User: Here is the target, a DUF4406 domain-containing protein from Bacteroidales: MKVYISGPITGMPYEEVEKAFNDAEIRLQEQSHEVVNPLNNGLPRESTWNEHMRADLKLLLDCDAIYLLKGYQNSKGAMIEYDLARILHFDIIEQLK

And here is the starting minibinder: MSEAERRRAAAIREAKVGMKADIELMDELFREHGYGDDEALRIQHAFLRDVRDALRRADGDIERFRREHRALRERALRLIRSR

This is the structural model for those sequences.
């Protein structure tokens, strides 16, 4: 499956965000999934939240499944992604940790 | 798989392809017409929600979905180009 990683980014320590997304990417790749990690969406780190959100929506629409990182329910961006994924009948995978 | 499930699956596949293409075109127009990122995101998000609602209303009736999607797309593009 092609799996999109969704979780909190804004307002979080940068290193914690990188670790959470990159660890999830490694685990999903070990399960033979194709992974879309939005931290690697091609935008500079200084890009605005809106610029990132717009780029990430395009990446999400190309996927089959969404992987929800712990804390996703407290993120406006992740909740937008989850809402779209649910209606579009994505496979929903929640991080258990 | 039931006929209803096949029809819904087909509409969902078409919606995903179409919405991605729409977002890509909107990004070019936002740049050409000088939109700020906040306004661009609001327009794209509202459009995606409208298409999601049209997909739900169609409930596998792909001809209805295509008609409603086309109308939503044209309305959004007209708004963006009117700046």
């Amino acid at each position: 499956m092609k799996v999109y990683i969704s979780g909190p980014i804004t307002g979080m320590p940068y290193e914690e965000v990188e670790k959470a997304f990159n660890d999830a990417e490694i685990r999903l790749q070990e399960q033979s999934h194709e992974v879309v990690n939005p931290l690697n969406n091609g935008l500079p780190r200084e890009s605005t939240w809106n610029e990132h959100m717009r780029a990430d929506l395009k990446l999400l629409l190309d996927c089959d499944a969404i992987y929800l990182l712990k804390g996703y329910q407290n993120s406006k961006g992740a909740m937008i992604e989850y809402d779209l994924a649910r209606i579009l009948h994505f496979d929903i995978i929640e991080q258990l940790k | 798989m039931s006929e209803a499930e096949r029809r819904r699956a087909a509409a969902i596949r078409e919606a995903k392809v179409g919405m991605k293409a729409d977002i890509e075109l909107m990004d070019e127009l936002f740049r050409e017409h000088g939109y700020g990122d906040d306004e661009a995101l609001r327009i794209q998000h509202a459009f995606l929600r409208d298409v999601r609602d049209a997909l739900r209303r169609a409930d596998g009736d792909i001809e209805r979905f295509r008609r409603e999607h086309r109308a939503l797309r044209e309305r959004a593009l007209r708004l963006i180009r009117s700046r």

What is the site like?

Reply: It is mostly helical. The target offers a polar patch around Thr48, Asn50 and Glu51, positive charges at Arg54 and Lys58, and a hydrophobic surface that includes Leu57, Leu61, Leu84, Ile87 and Leu88. All structures and effects on binding here are computed, not measured. Each mutant is compared with the incumbent, the best design so far.

User: Does the L41V mutant, changed in the binder's second helix, hold onto the target as well as the start?

Reply: Yes, about as well, by prediction. Valine is shorter than leucine, but neither design can be placed reliably on the target, so there are no contacts to compare. The start remains the incumbent.

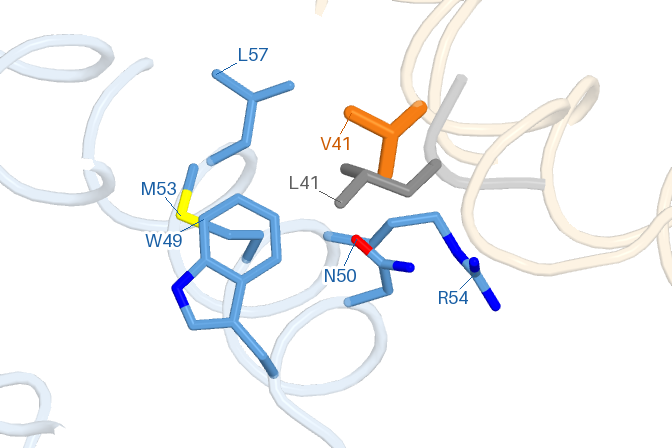
L41V near target Trp49, Asn50, Met53 and Arg54, with the old side chain gray, the new one orange and target residues blue. The close-ups each come from a single predicted structure, whose polar contacts are dashed; only those that persist from model to model count as bonds in the text.

User: Does binding survive I23L, in the first helix, intact?

Reply: Yes, and it is predicted to improve greatly. The binder, which had no dependable placement with Ile23, now settles with Leu23 against target Lys58. Leucine branches farther from the backbone, which may suit both the helix and the available space. This mutant becomes the incumbent.

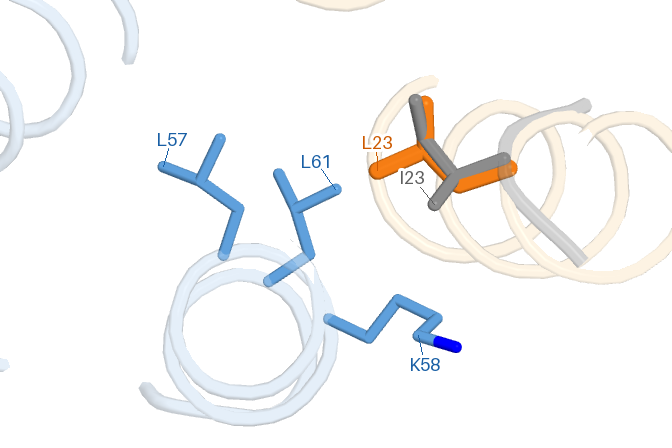
I23L beside target Leu57, Lys58 and Leu61.

User: Which direction does binding move with D27Y, a turn farther along?

Reply: Sharply downward, in the prediction. Binder Asp27 forms salt bridges with target Arg54 and Lys58. Tyrosine removes the charge and adds bulk, and no convincing complex emerges. Asp27 stays.

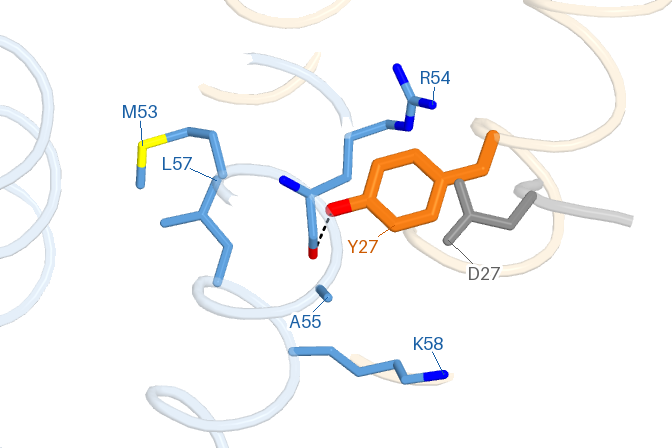
D27Y with target Arg54, Leu57 and Lys58.

User: Might the A40Y mutant, changed in the second helix, be expected to bind more poorly?

Reply: Yes, much poorer binding is expected. Binder Ala40 rests against target Arg54, and with tyrosine the binder's placement becomes uncertain. The ring probably cannot fit where the methyl group does.

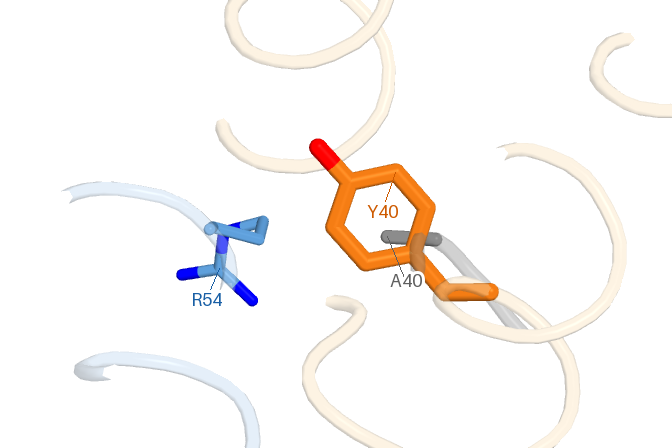
A40Y beside target Arg54.

User: Does the L23W mutant still hold on as well as the incumbent?

Reply: No, it is predicted to hold on far less well. Binder Leu23 lies against target Lys58, whereas tryptophan leaves no trustworthy arrangement, perhaps because it is too large for the gap between the helices.

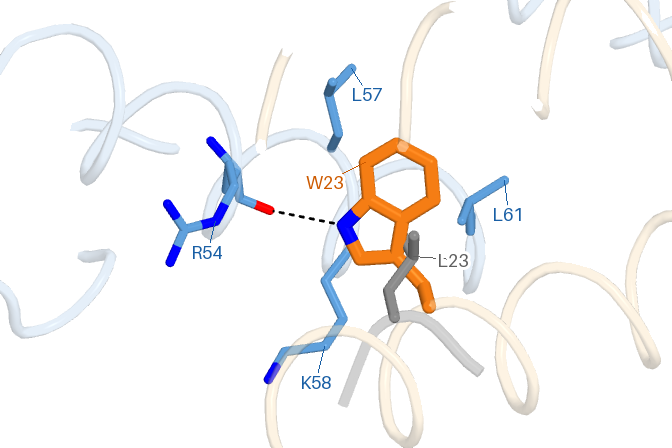
L23W among target Arg54, Leu57, Lys58 and Leu61.

User: Does binding come through Q44E, in the second helix, intact?

Reply: No, predicted binding weakens. Binder Gln44 leans on target Arg54, and glutamate makes a salt bridge there. However, binder Lys20 loses touch with target Lys58, as does binder His45 with target Ile80. The new charge pair apparently fails to repay those losses.

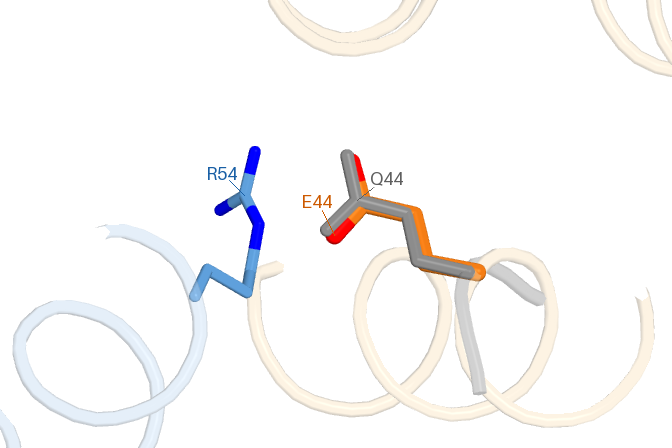
Q44E next to target Arg54.

User: Which way does binding move with D27K?

Reply: Steeply downward, as modelled. The binder aspartate that pairs with target Arg54 and Lys58 becomes a positive residue that probably repels them, and the complex is no longer well defined.

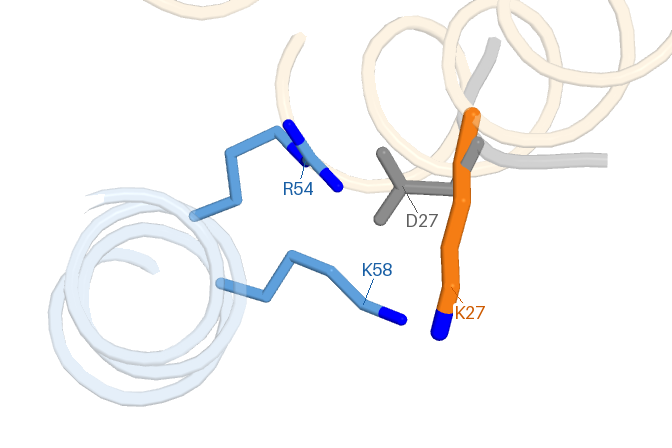
D27K with target Arg54 and Lys58.

User: Might R52T, farther along the second helix, make binding poorer?

Reply: No, far better binding is predicted. Binder Arg52 forms a salt bridge with target Asp83 and touches Ile87. Threonine gives up the bridge and nestles against target Ile87 and Leu88. Binder Ile12 also reaches target Leu88, though binder Lys20 leaves target Lys58. A compact side chain may let this end sit more snugly on the hydrophobic surface. R52T joins I23L in the incumbent.

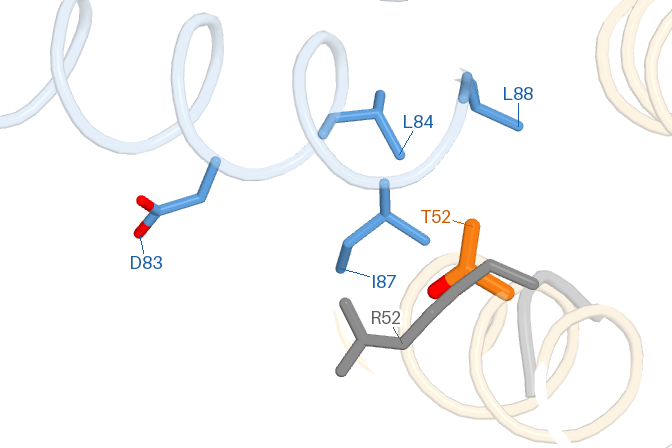
R52T near target Asp83, Leu84, Ile87 and Leu88.

User: With D37Y, at the start of the second helix, does the binder hold on as well as before?

Reply: No, its predicted hold is much weaker. Binder Asp37 hydrogen-bonds to target Thr48, despite lying near the like charge of Glu51. Tyrosine touches target Thr48, Asn50 and Glu51, and hydrogen-bonds to Glu51 instead. The Thr48 bond, or aspartate's suitability for starting a helix, may matter more than added surface.

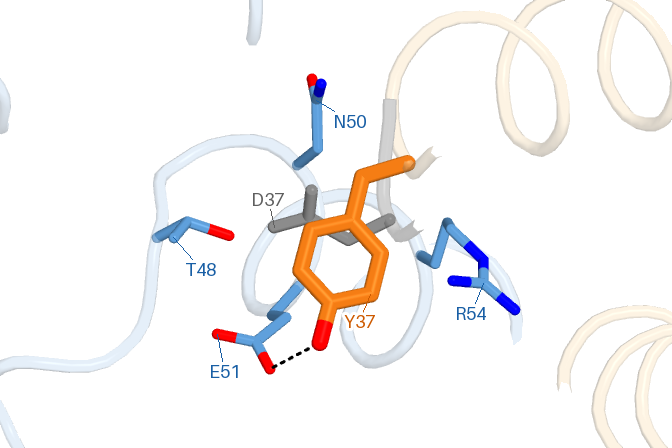
D37Y among target Thr48, Asn50 and Glu51.

User: Does binding survive the neighboring change, D38E?

Reply: Yes, and the prediction improves. Binder Asp38 only grazes target Asn50, while the longer glutamate rests on it, and binder Lys16 gains contact with target Leu61. Those contacts need not be the cause, since replacing aspartate may simply favor the helix. D38E is carried forward.

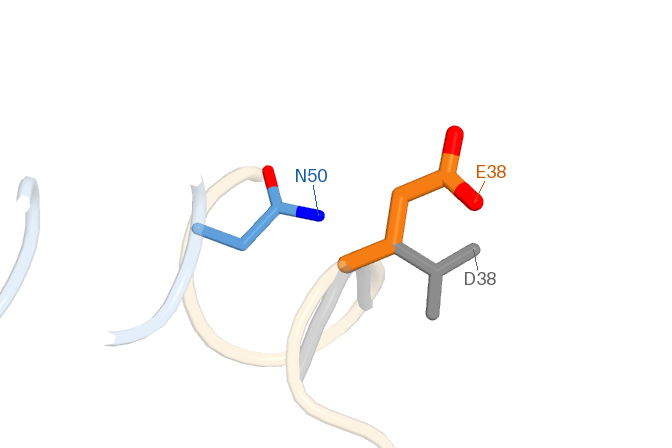
D38E beside target Asn50.

User: In which direction does A40L take binding?

Reply: Far downward, by prediction. Leucine touches target Arg54 as alanine does, but binder Asp37 shifts, losing its packing against target Thr48 while gaining a salt bridge to Arg54 and a hydrogen bond to the Glu51 backbone. The extra bulk seems to disturb the fit nearby.

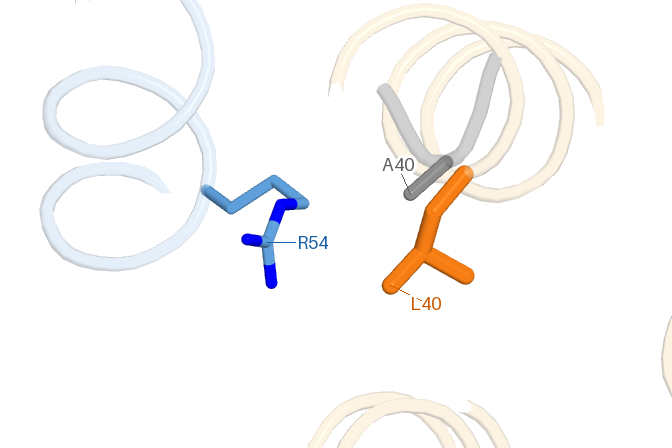
A40L next to target Arg54.

User: Should the E38A mutant be expected to bind more poorly?

Reply: No, similar binding is expected. Alanine gives up nearly all of glutamate's contact with target Asn50, so that contact looks dispensable. Both residues favor helices more than aspartate does, which could explain why either serves. The incumbent keeps Glu38.

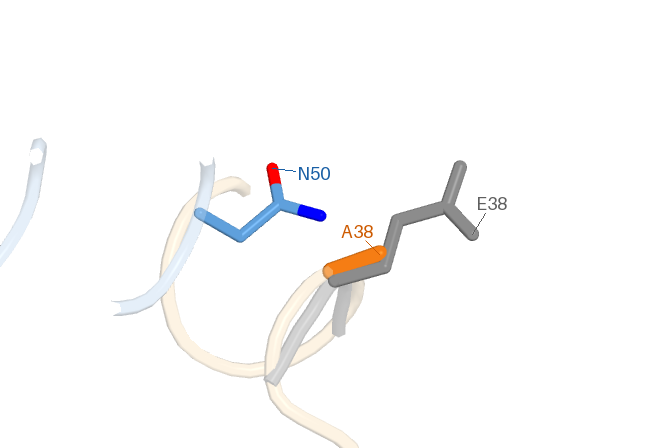
E38A beside target Asn50.

User: Does the L41T mutant hold onto the target as well as the incumbent?

Reply: Yes, about as well, as computed. Binder Leu41 lies against target Trp49, Asn50, Met53 and Arg54. Threonine touches only Asn50 and Arg54, but hydrogen-bonds to both. Binder Asp37 trades packing against target Thr48 for a salt bridge and a backbone hydrogen bond with Arg54, while binder His45 and Leu48 part from target Ile80 and Leu57, respectively. Polar gains may offset the lost packing. Leu41 stays.

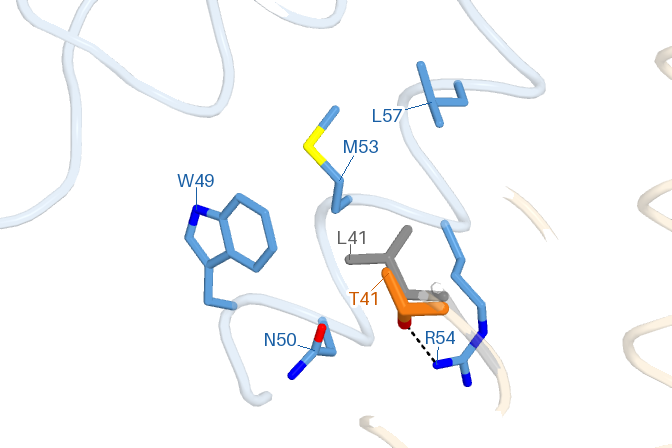
L41T among target Trp49, Asn50, Met53 and Arg54.

User: Does binding stay intact with I12L, in the first helix?

Reply: No, it is predicted to weaken. Binder Ile12 touches target Leu88 and His89, while leucine keeps only Leu88. Binder Lys16 also leaves target Leu61 and Leu88 to pair with Asp64, and binder Arg49 pairs with target Asp83. These salt bridges seem to be worth less than the packing that is lost.

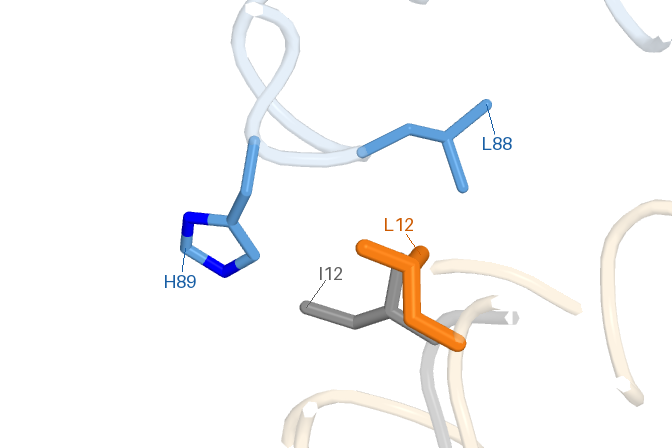
I12L with target Leu88 and His89.

User: Where does binding go with D27S?

Reply: A long way down, in the prediction. Serine hydrogen-bonds to target Lys58 but lacks aspartate's salt bridges to Arg54 and Lys58. Binder Leu23 gains contact with target Leu61 as binder Lys16 loses it, and binder Gln44 hydrogen-bonds to the backbone of target Arg54. Since even a small polar replacement fares badly, the negative charge is probably what counts.

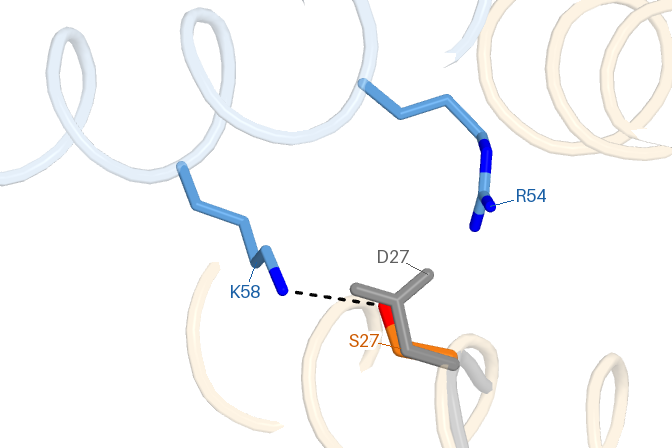
D27S near target Arg54 and Lys58.

User: Might the A40I mutant bind more poorly?

Reply: Yes, far poorer binding is expected. Isoleucine keeps alanine's contact with target Arg54, but binder Asp37 again exchanges packing against target Thr48 for a salt bridge to Arg54. Together with tyrosine and leucine, this suggests there is little room at position 40.

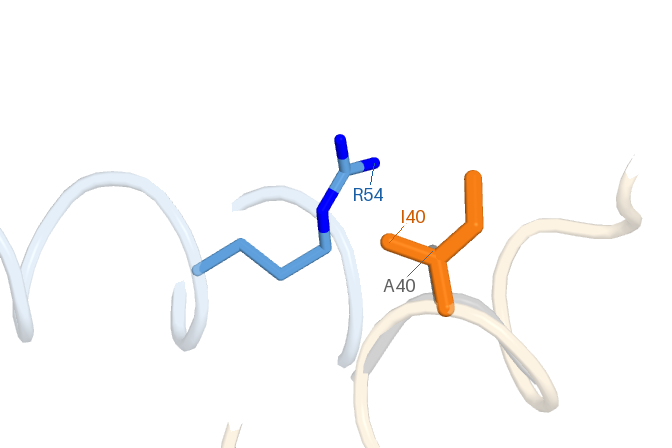
A40I beside target Arg54.

User: Which design ranks best overall?

Reply: The one carrying I23L, D38E and R52T, which has a confidently modelled interface and is predicted to bind far better than the start. Its sequence is: MSEAERRRAAAIREAKVGMKADLELMDELFREHGYGDEEALRIQHAFLRDVTDALRRADGDIERFRREHRALRERALRLIRSR

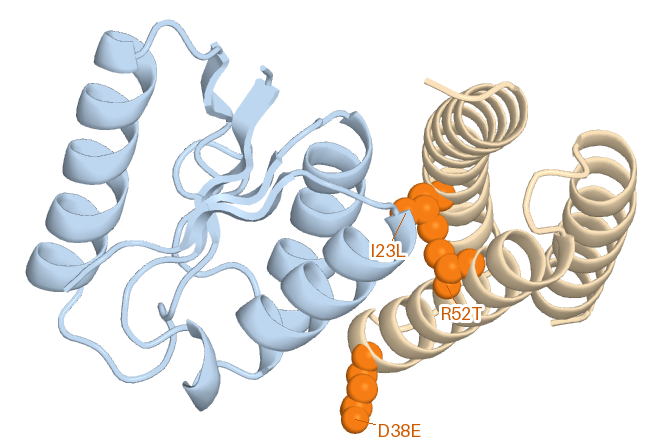
The whole final complex, with the target pale blue, the binder pale orange and the side chains changed by I23L, D38E and R52T as orange spheres.

User: What does this target want from a binder?

Reply: The predictions favor a negative charge facing target Arg54 and Lys58, supplied by binder Asp27. Around it, they prefer leucine at binder position 23, a small alanine at 40 and neutral glutamine at 44, with Asp37 hydrogen-bonding to target Thr48.

Near target Leu88, they favor binder Ile12 and a compact Thr52. Binder Lys16, Met19, Lys20, His45 and Leu48 also line the target's hydrophobic surface, though no mutant tests them directly. There is more freedom at binder position 38, where glutamate and alanine rank alike, and at 41, where threonine can stand in for leucine.

The predictions argue against removing or reversing the charge at 27, adding bulk at 40, and placing large aromatic rings at 23 or 37. They also caution against trading packing for salt bridges, since several mutants that make this exchange rank lower.